Reshaping a minibinder against a DUF3168 domain-containing protein

A tryptophan sits on a loop of our target, a DUF3168 domain-containing protein, with a polar stretch of helix close by. Facing it is a 93-residue minibinder that presents two helices to the site. All structures and binding effects here are computed rather than measured, so they may be mistaken.

The target sequence: MITDTQWLLRAVTAELEQAGIAQCVTAPNVLTYEAALADLNQYPASVIFVLPGALNVSHDIEGGMPIKADISREVTLFISAAATGVPGGDMDTANHMTDRVLQKLMWNSLGQDGLVICKPRTAAPLSIVWEDAPGRAVWTMTVEVTSFETEF

The starting binder: SEERKKARIEGNLKAMEEYEEGLPETAEAIAKDYEEYVKAKEEHKNGEDDLTEEEFEARMEQKADNIEGDLEDFESSIENSKKLKKKLKKILQ

This is the structural model for those sequences.
Amino acid sequence: MITDTQWLLRAVTAELEQAGIAQCVTAPNVLTYEAALADLNQYPASVIFVLPGALNVSHDIEGGMPIKADISREVTLFISAAATGVPGGDMDTANHMTDRVLQKLMWNSLGQDGLVICKPRTAAPLSIVWEDAPGRAVWTMTVEVTSFETEF
Amino acid sequence: SEERKKARIEGNLKAMEEYEEGLPETAEAIAKDYEEYVKAKEEHKNGEDDLTEEEFEARMEQKADNIEGDLEDFESSIENSKKLKKKLKKILQ
């Protein structure tokens, strides 16, 4: 489950869509921030891109079977507010969206039986200049998703 | 090992308790946003801003929507934490 990238991105997307924060785009084929940012310019409304991140596996072998591991995946979010004609309006919206994403995902189990735990880890404003979308605020967030004692 | 499983669960419970210690600060921030909403309304009524009626109504609607969203998310984070702690404590039993 959590080792399946497409499943993971869809599960996070579903939780964010339930909250109704903004439209969400799962981007399993976007491998760089530059490609995601270019796609983001094509979304004049507020949007959240859900991208794959790192996978880490650790396990502890003890005398029992089957062998189990702790799995850690990262999901990267681009959280962008629509440009507005009101000074500071897009920044206020982006800050709010980021806070809402944090609150929605913190300790979230993605509908799993308690062995899956979401932990938003970092969030930072992205300092970029968009030629076609001046003043558009963007935040990035890294969400750690762990699965405790996953069987192989 | 059972010892590692217990330690990991206890570590998550501790992290969740530390997160919960910040919830009063979050509640205070929402209350401050409400106070600012009330202040902005009074300032407009007294002619103390430069907003047209249309700009004022749009700004107040955005502020109200933001406060409502913050309250909904605050409740959601408490519920997520409560549900997860219950599950983790059962596993420790």

Each round mutates the incumbent, meaning the best design so far.

What does S76->R do to binding? The binder's S76, on helix 2, only grazes the target's K104. The predicted effect is unfavourable. The variant has no reliable pose, so any reason is a guess, but a long positive side chain may be unwelcome beside a lysine.

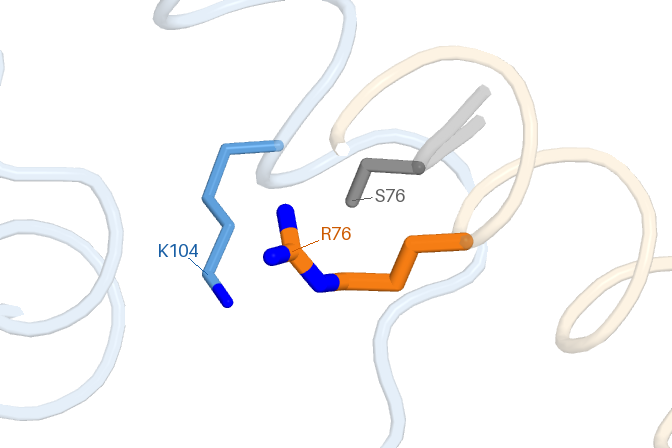
S76->R beside the target's K104, with the old side chain in gray, the new one in orange and target residues in blue. Only one of the repeated predictions is pictured each time, with dashes for its possible hydrogen bonds; the discussion ignores those that don't recur across predictions.

Does I9->L enhance affinity over the incumbent? I9, on the binder's helix 1, rests against the target's F148. No, predicted affinity is diminished. No dependable binding arrangement emerges. Both side chains are greasy and equal in size, so leucine's different branching may be the trouble.

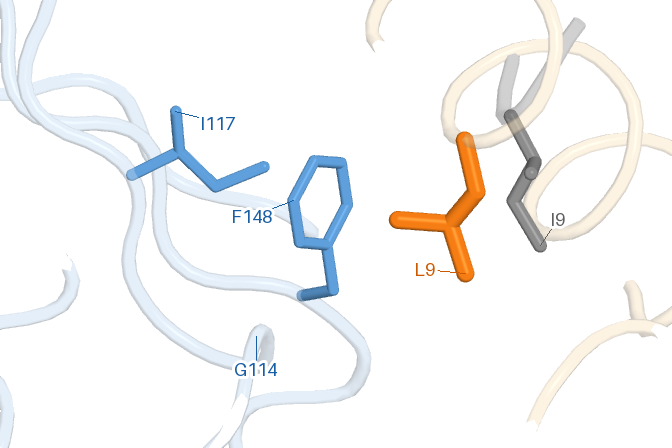
I9->L with the target's G114, I117 and F148.

Can we make N80->Y without losing binding? On helix 2, N80 hydrogen-bonds to the backbone of the target's K104 and lies against its W107. No, binding is expected to drop. The variant cannot be placed with confidence. A bulky ring is probably a poor substitute for a small amide so near the target's backbone.

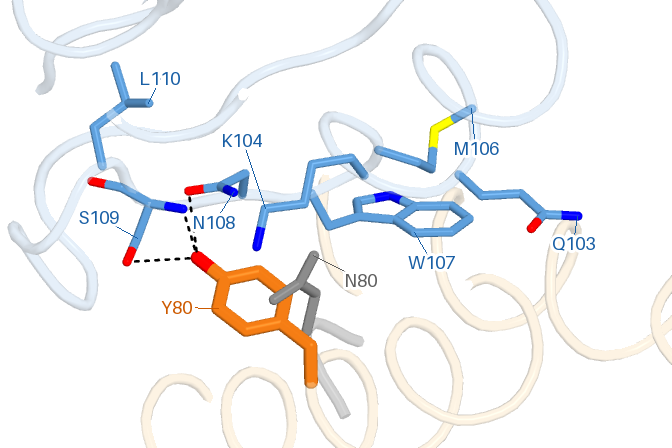
N80->Y among target residues including K104, M106, W107 and N108.

Should Y19->E be avoided? This helix 1 tyrosine hydrogen-bonds to the target's Q103 and leans on its M106 and W107. Yes, modelled binding drops. The pose becomes uncertain, plausibly because a charged carboxylate cannot cover that nonpolar patch as a ring does.

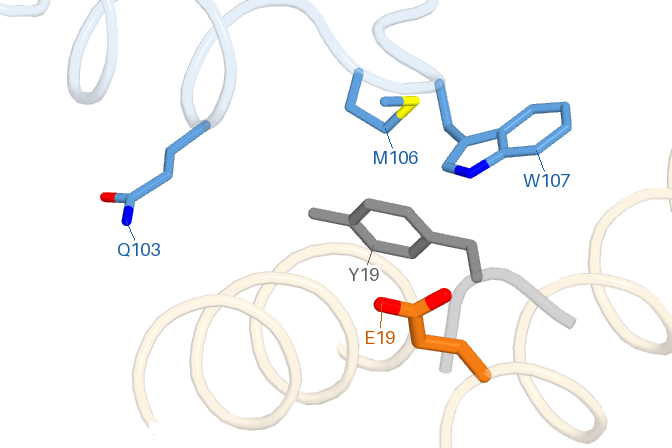
Y19->E with the target's Q103, M106 and W107.

Is binding diminished when R8->V and L84->F come together? R8, on helix 1, forms a salt bridge with the target's D70 and touches its F148, while L84, on helix 2, nestles against the target's W107 and I117. Yes, predicted binding is diminished. There is no trustworthy pose to inspect. A lost charge pair, a crowded ring or both could be responsible.

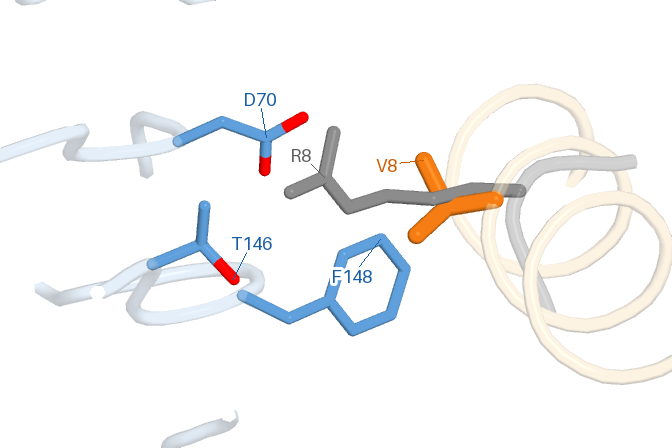
R8->V with the target's D70, T146 and F148, the variant laid onto the earlier design's pose.

How does I67->Q affect binding? I67, on helix 2, just brushes the target's H96. The computed effect is neutral, and the starting design remains the incumbent. The glutamine finds no lasting partner, while the binder's I91 picks up contact with the target's L115. Position 67 seems to contribute little.

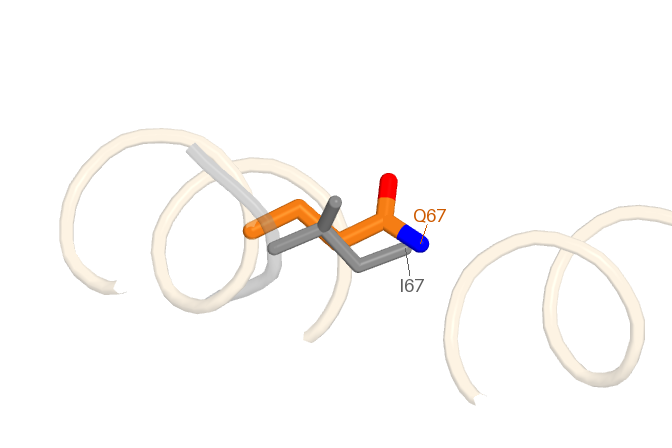
I67->Q, with no target residue close enough to be drawn.

Does M16->Q bind more tightly than the incumbent? M16, on helix 1, lies against the target's W107. No, its predicted affinity is lower. Its placement is unclear, but a polar amide probably suits the tryptophan's broad ring less well than methionine's flexible, nonpolar chain.

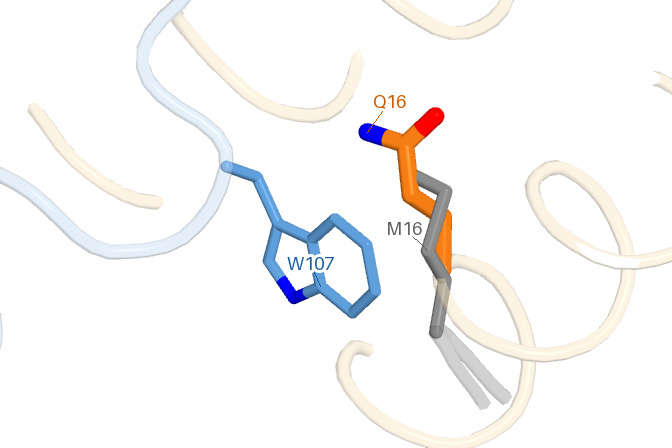
M16->Q beside the target's W107.

Can we order Y19->W without worrying about binding? The binder's tyrosine offers a hydrogen bond to the target's Q103 and a ring to its M106 and W107. Yes, binding is predicted to improve, and this variant becomes the incumbent. W19 gives up the hydrogen bond but stays against M106 and W107, and the binder's S81 now touches W107 too. Taken with the glutamate result, this suggests that aromatic surface matters more here than a polar tip.

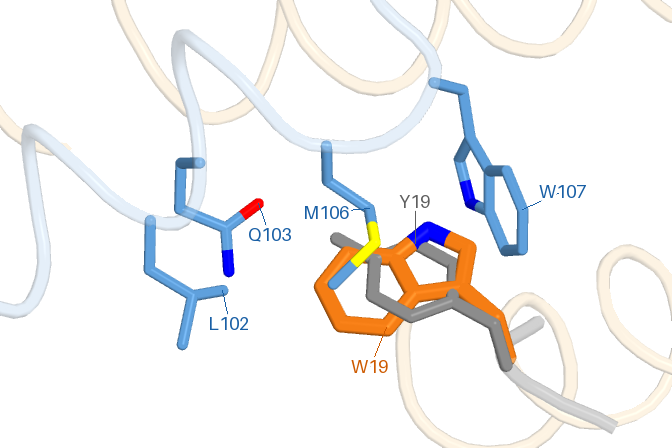
Y19->W with the target's L102, Q103, M106 and W107.

Is D33->E a mutation to avoid? D33, on helix 1, has no persistent contact with the target. Not necessarily: it is predicted to be neutral, and the incumbent stays. The longer glutamate just reaches the target's H96, apparently too lightly to matter.

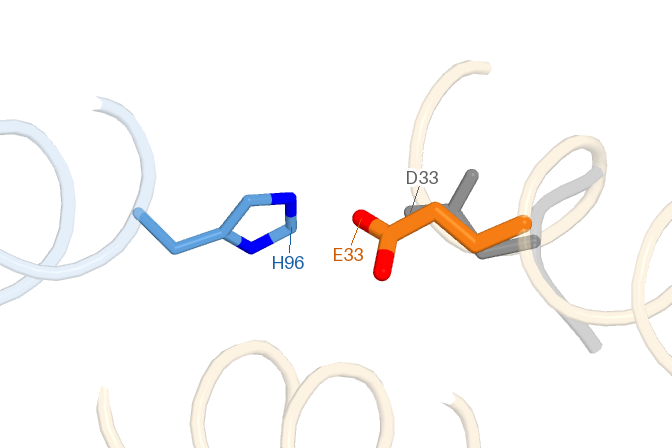
D33->E near the target's H96.

Does D73->S weaken binding? D73, on helix 2, presses against the target's R100 and forms a salt bridge with it. No, predicted binding is greatly enhanced, and S73 joins W19 in the incumbent. The serine hydrogen-bonds to the backbone of R100 and fits against both R100 and the target's Q103.

Further along the helix, the binder's Q62 gains hydrogen bonds to the target's T93 and G89 backbone, and the binder's N66 gains one to the target's D92. The binder's S81 and L88 lose touch with the target's W107 and L115, respectively. The smaller side chain may let helix 2 settle better against the target's helix, which could be worth more than an exposed salt bridge.

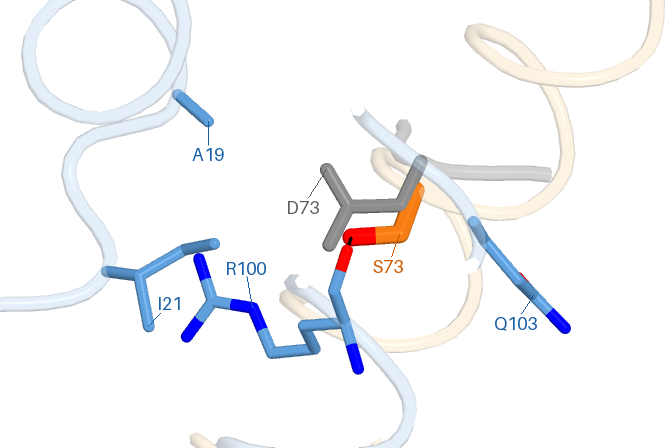
D73->S with the target's A19, I21, R100 and Q103.

What is the effect of pairing R4->K with L84->F? R4, on helix 1, makes salt bridges with the target's D60 and D70, and L84 sits against the target's W107 and I117. Predicted binding suffers badly. K4 keeps D60 but loses D70, F84 keeps I117 but loses W107, and the binder's N66 lets go of the target's D92. Lysine may be unable to span both acids, and phenylalanine may fit poorly beside the tryptophan. L84->F has now appeared in two losing pairs, but neither isolates it.

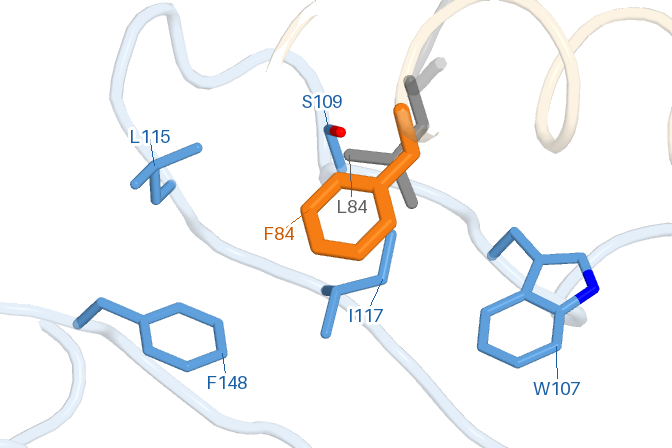
L84->F among target residues including W107, L115 and I117.

Does R8->Q raise affinity over the incumbent? The binder's R8 lies against the target's D70 and F148, pairing its charge with D70. No, computed affinity is comparable, so arginine stays. Glutamine hydrogen-bonds to D70 and still touches F148, although the salt bridge between the binder's K5 and the target's E149 disappears. A long polar side chain seems sufficient here, even without a charge.

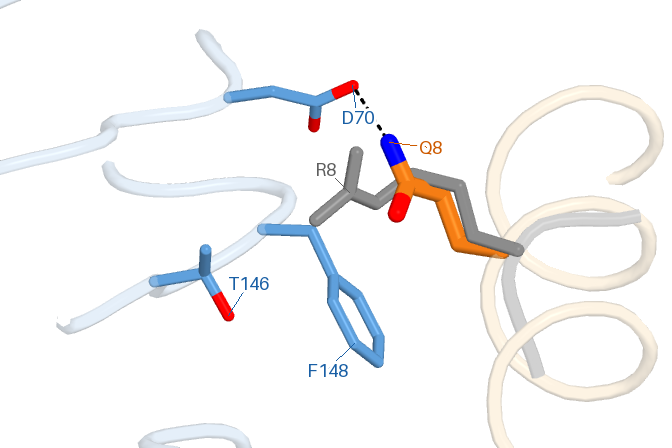
R8->Q with the target's D70, T146 and F148.

Can N80->Y go into the present incumbent without costing binding? Here the binder's N80 hydrogen-bonds to the target's backbone at K104 and M106 and rests on its W107 and N108. No, binding is again expected to fall. The tyrosine keeps N108 and hydrogen-bonds to the backbone and side chain of the target's S109, but abandons the original backbone bonds and W107.

Elsewhere, the binder's A15, N66 and G69 gain contacts, while its K5 loses the target's E149 and its R8 no longer lies snugly against the target's D70. Both attempts suggest that the compact amide fits this stretch of backbone better than a ring.

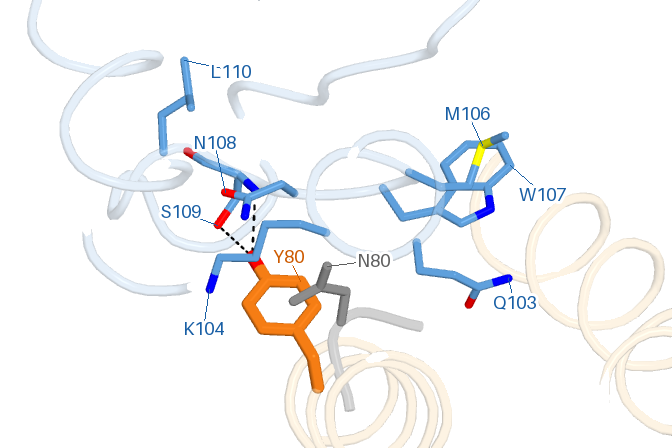
N80->Y among target residues including K104, M106, W107, N108 and S109.

Should we steer clear of S77->T? S77, on helix 2, sits against the target's Q103. Yes, predicted binding drops. Threonine still touches Q103, while the hydrogen bond from the binder's N66 to the target's D92 is lost. The added methyl might nudge the helix, but the local contacts do not explain the result.

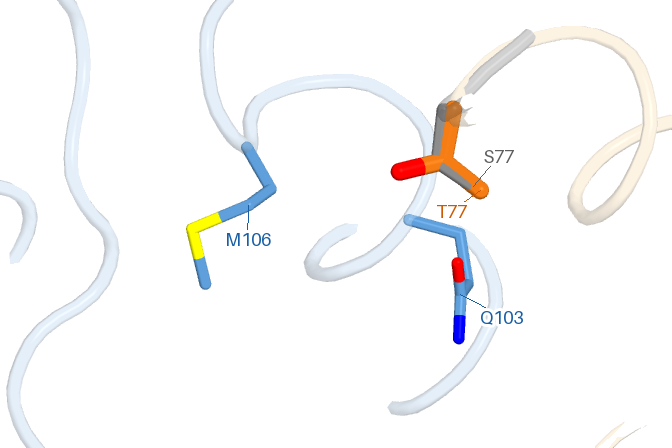
S77->T with the target's Q103 and M106.

Is binding reduced by I9->A together with A15->E? Both are on helix 1, where I9 rests on the target's F148 and A15 only skims its W107. No, modelled binding is enhanced, and both mutations are kept. E15 lies along the target's W107 and K119 and forms salt bridges with K119 and R121. A9 hardly reaches F148, and the binder's K5 loses its salt bridge to the target's E149. Placing an acid beside a basic patch is a plausible source of the gain, but neither mutation is tested alone.

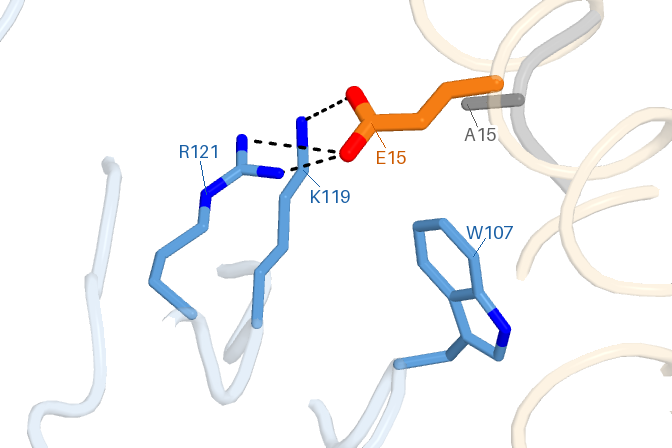
A15->E with the target's W107, K119 and R121.

The best design overall carries I9->A, A15->E, Y19->W and D73->S. It is predicted to bind far better than the start, with a confidently modelled interface.

Its sequence: SEERKKARAEGNLKEMEEWEEGLPETAEAIAKDYEEYVKAKEEHKNGEDDLTEEEFEARMEQKADNIEGDLESFESSIENSKKLKKKLKKILQ

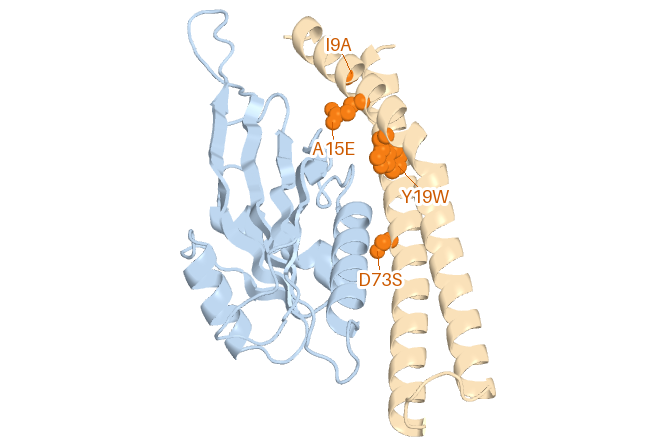
The whole final complex, with the target in pale blue, the binder in pale orange and the side chains that differ from the start as orange spheres.

So what does this target want? The predictions favour nonpolar company for its W107: methionine at binder position 16, a large aromatic at 19 and the retained leucine at 84. Along the target's helix they favour small polar side chains, with serines at binder positions 73 and 77 against R100 and Q103, and asparagine at 80 bonding to the backbone where the helix gives way to loop.

On the binder's helix 1, the favoured design matches the target's charges, with arginine at 4 facing D60 and glutamate at 15, introduced alongside alanine at 9, facing K119 and R121. Either arginine or glutamine serves at 8, opposite the target's D70.

The predictions argue against glutamine at binder position 16, glutamate at 19, leucine at 9, and the bulkier arginine at 76, threonine at 77 and tyrosine at 80. Lysine at 4, valine at 8 and phenylalanine at 84 also deserve caution, though the evidence against them comes only from paired mutations.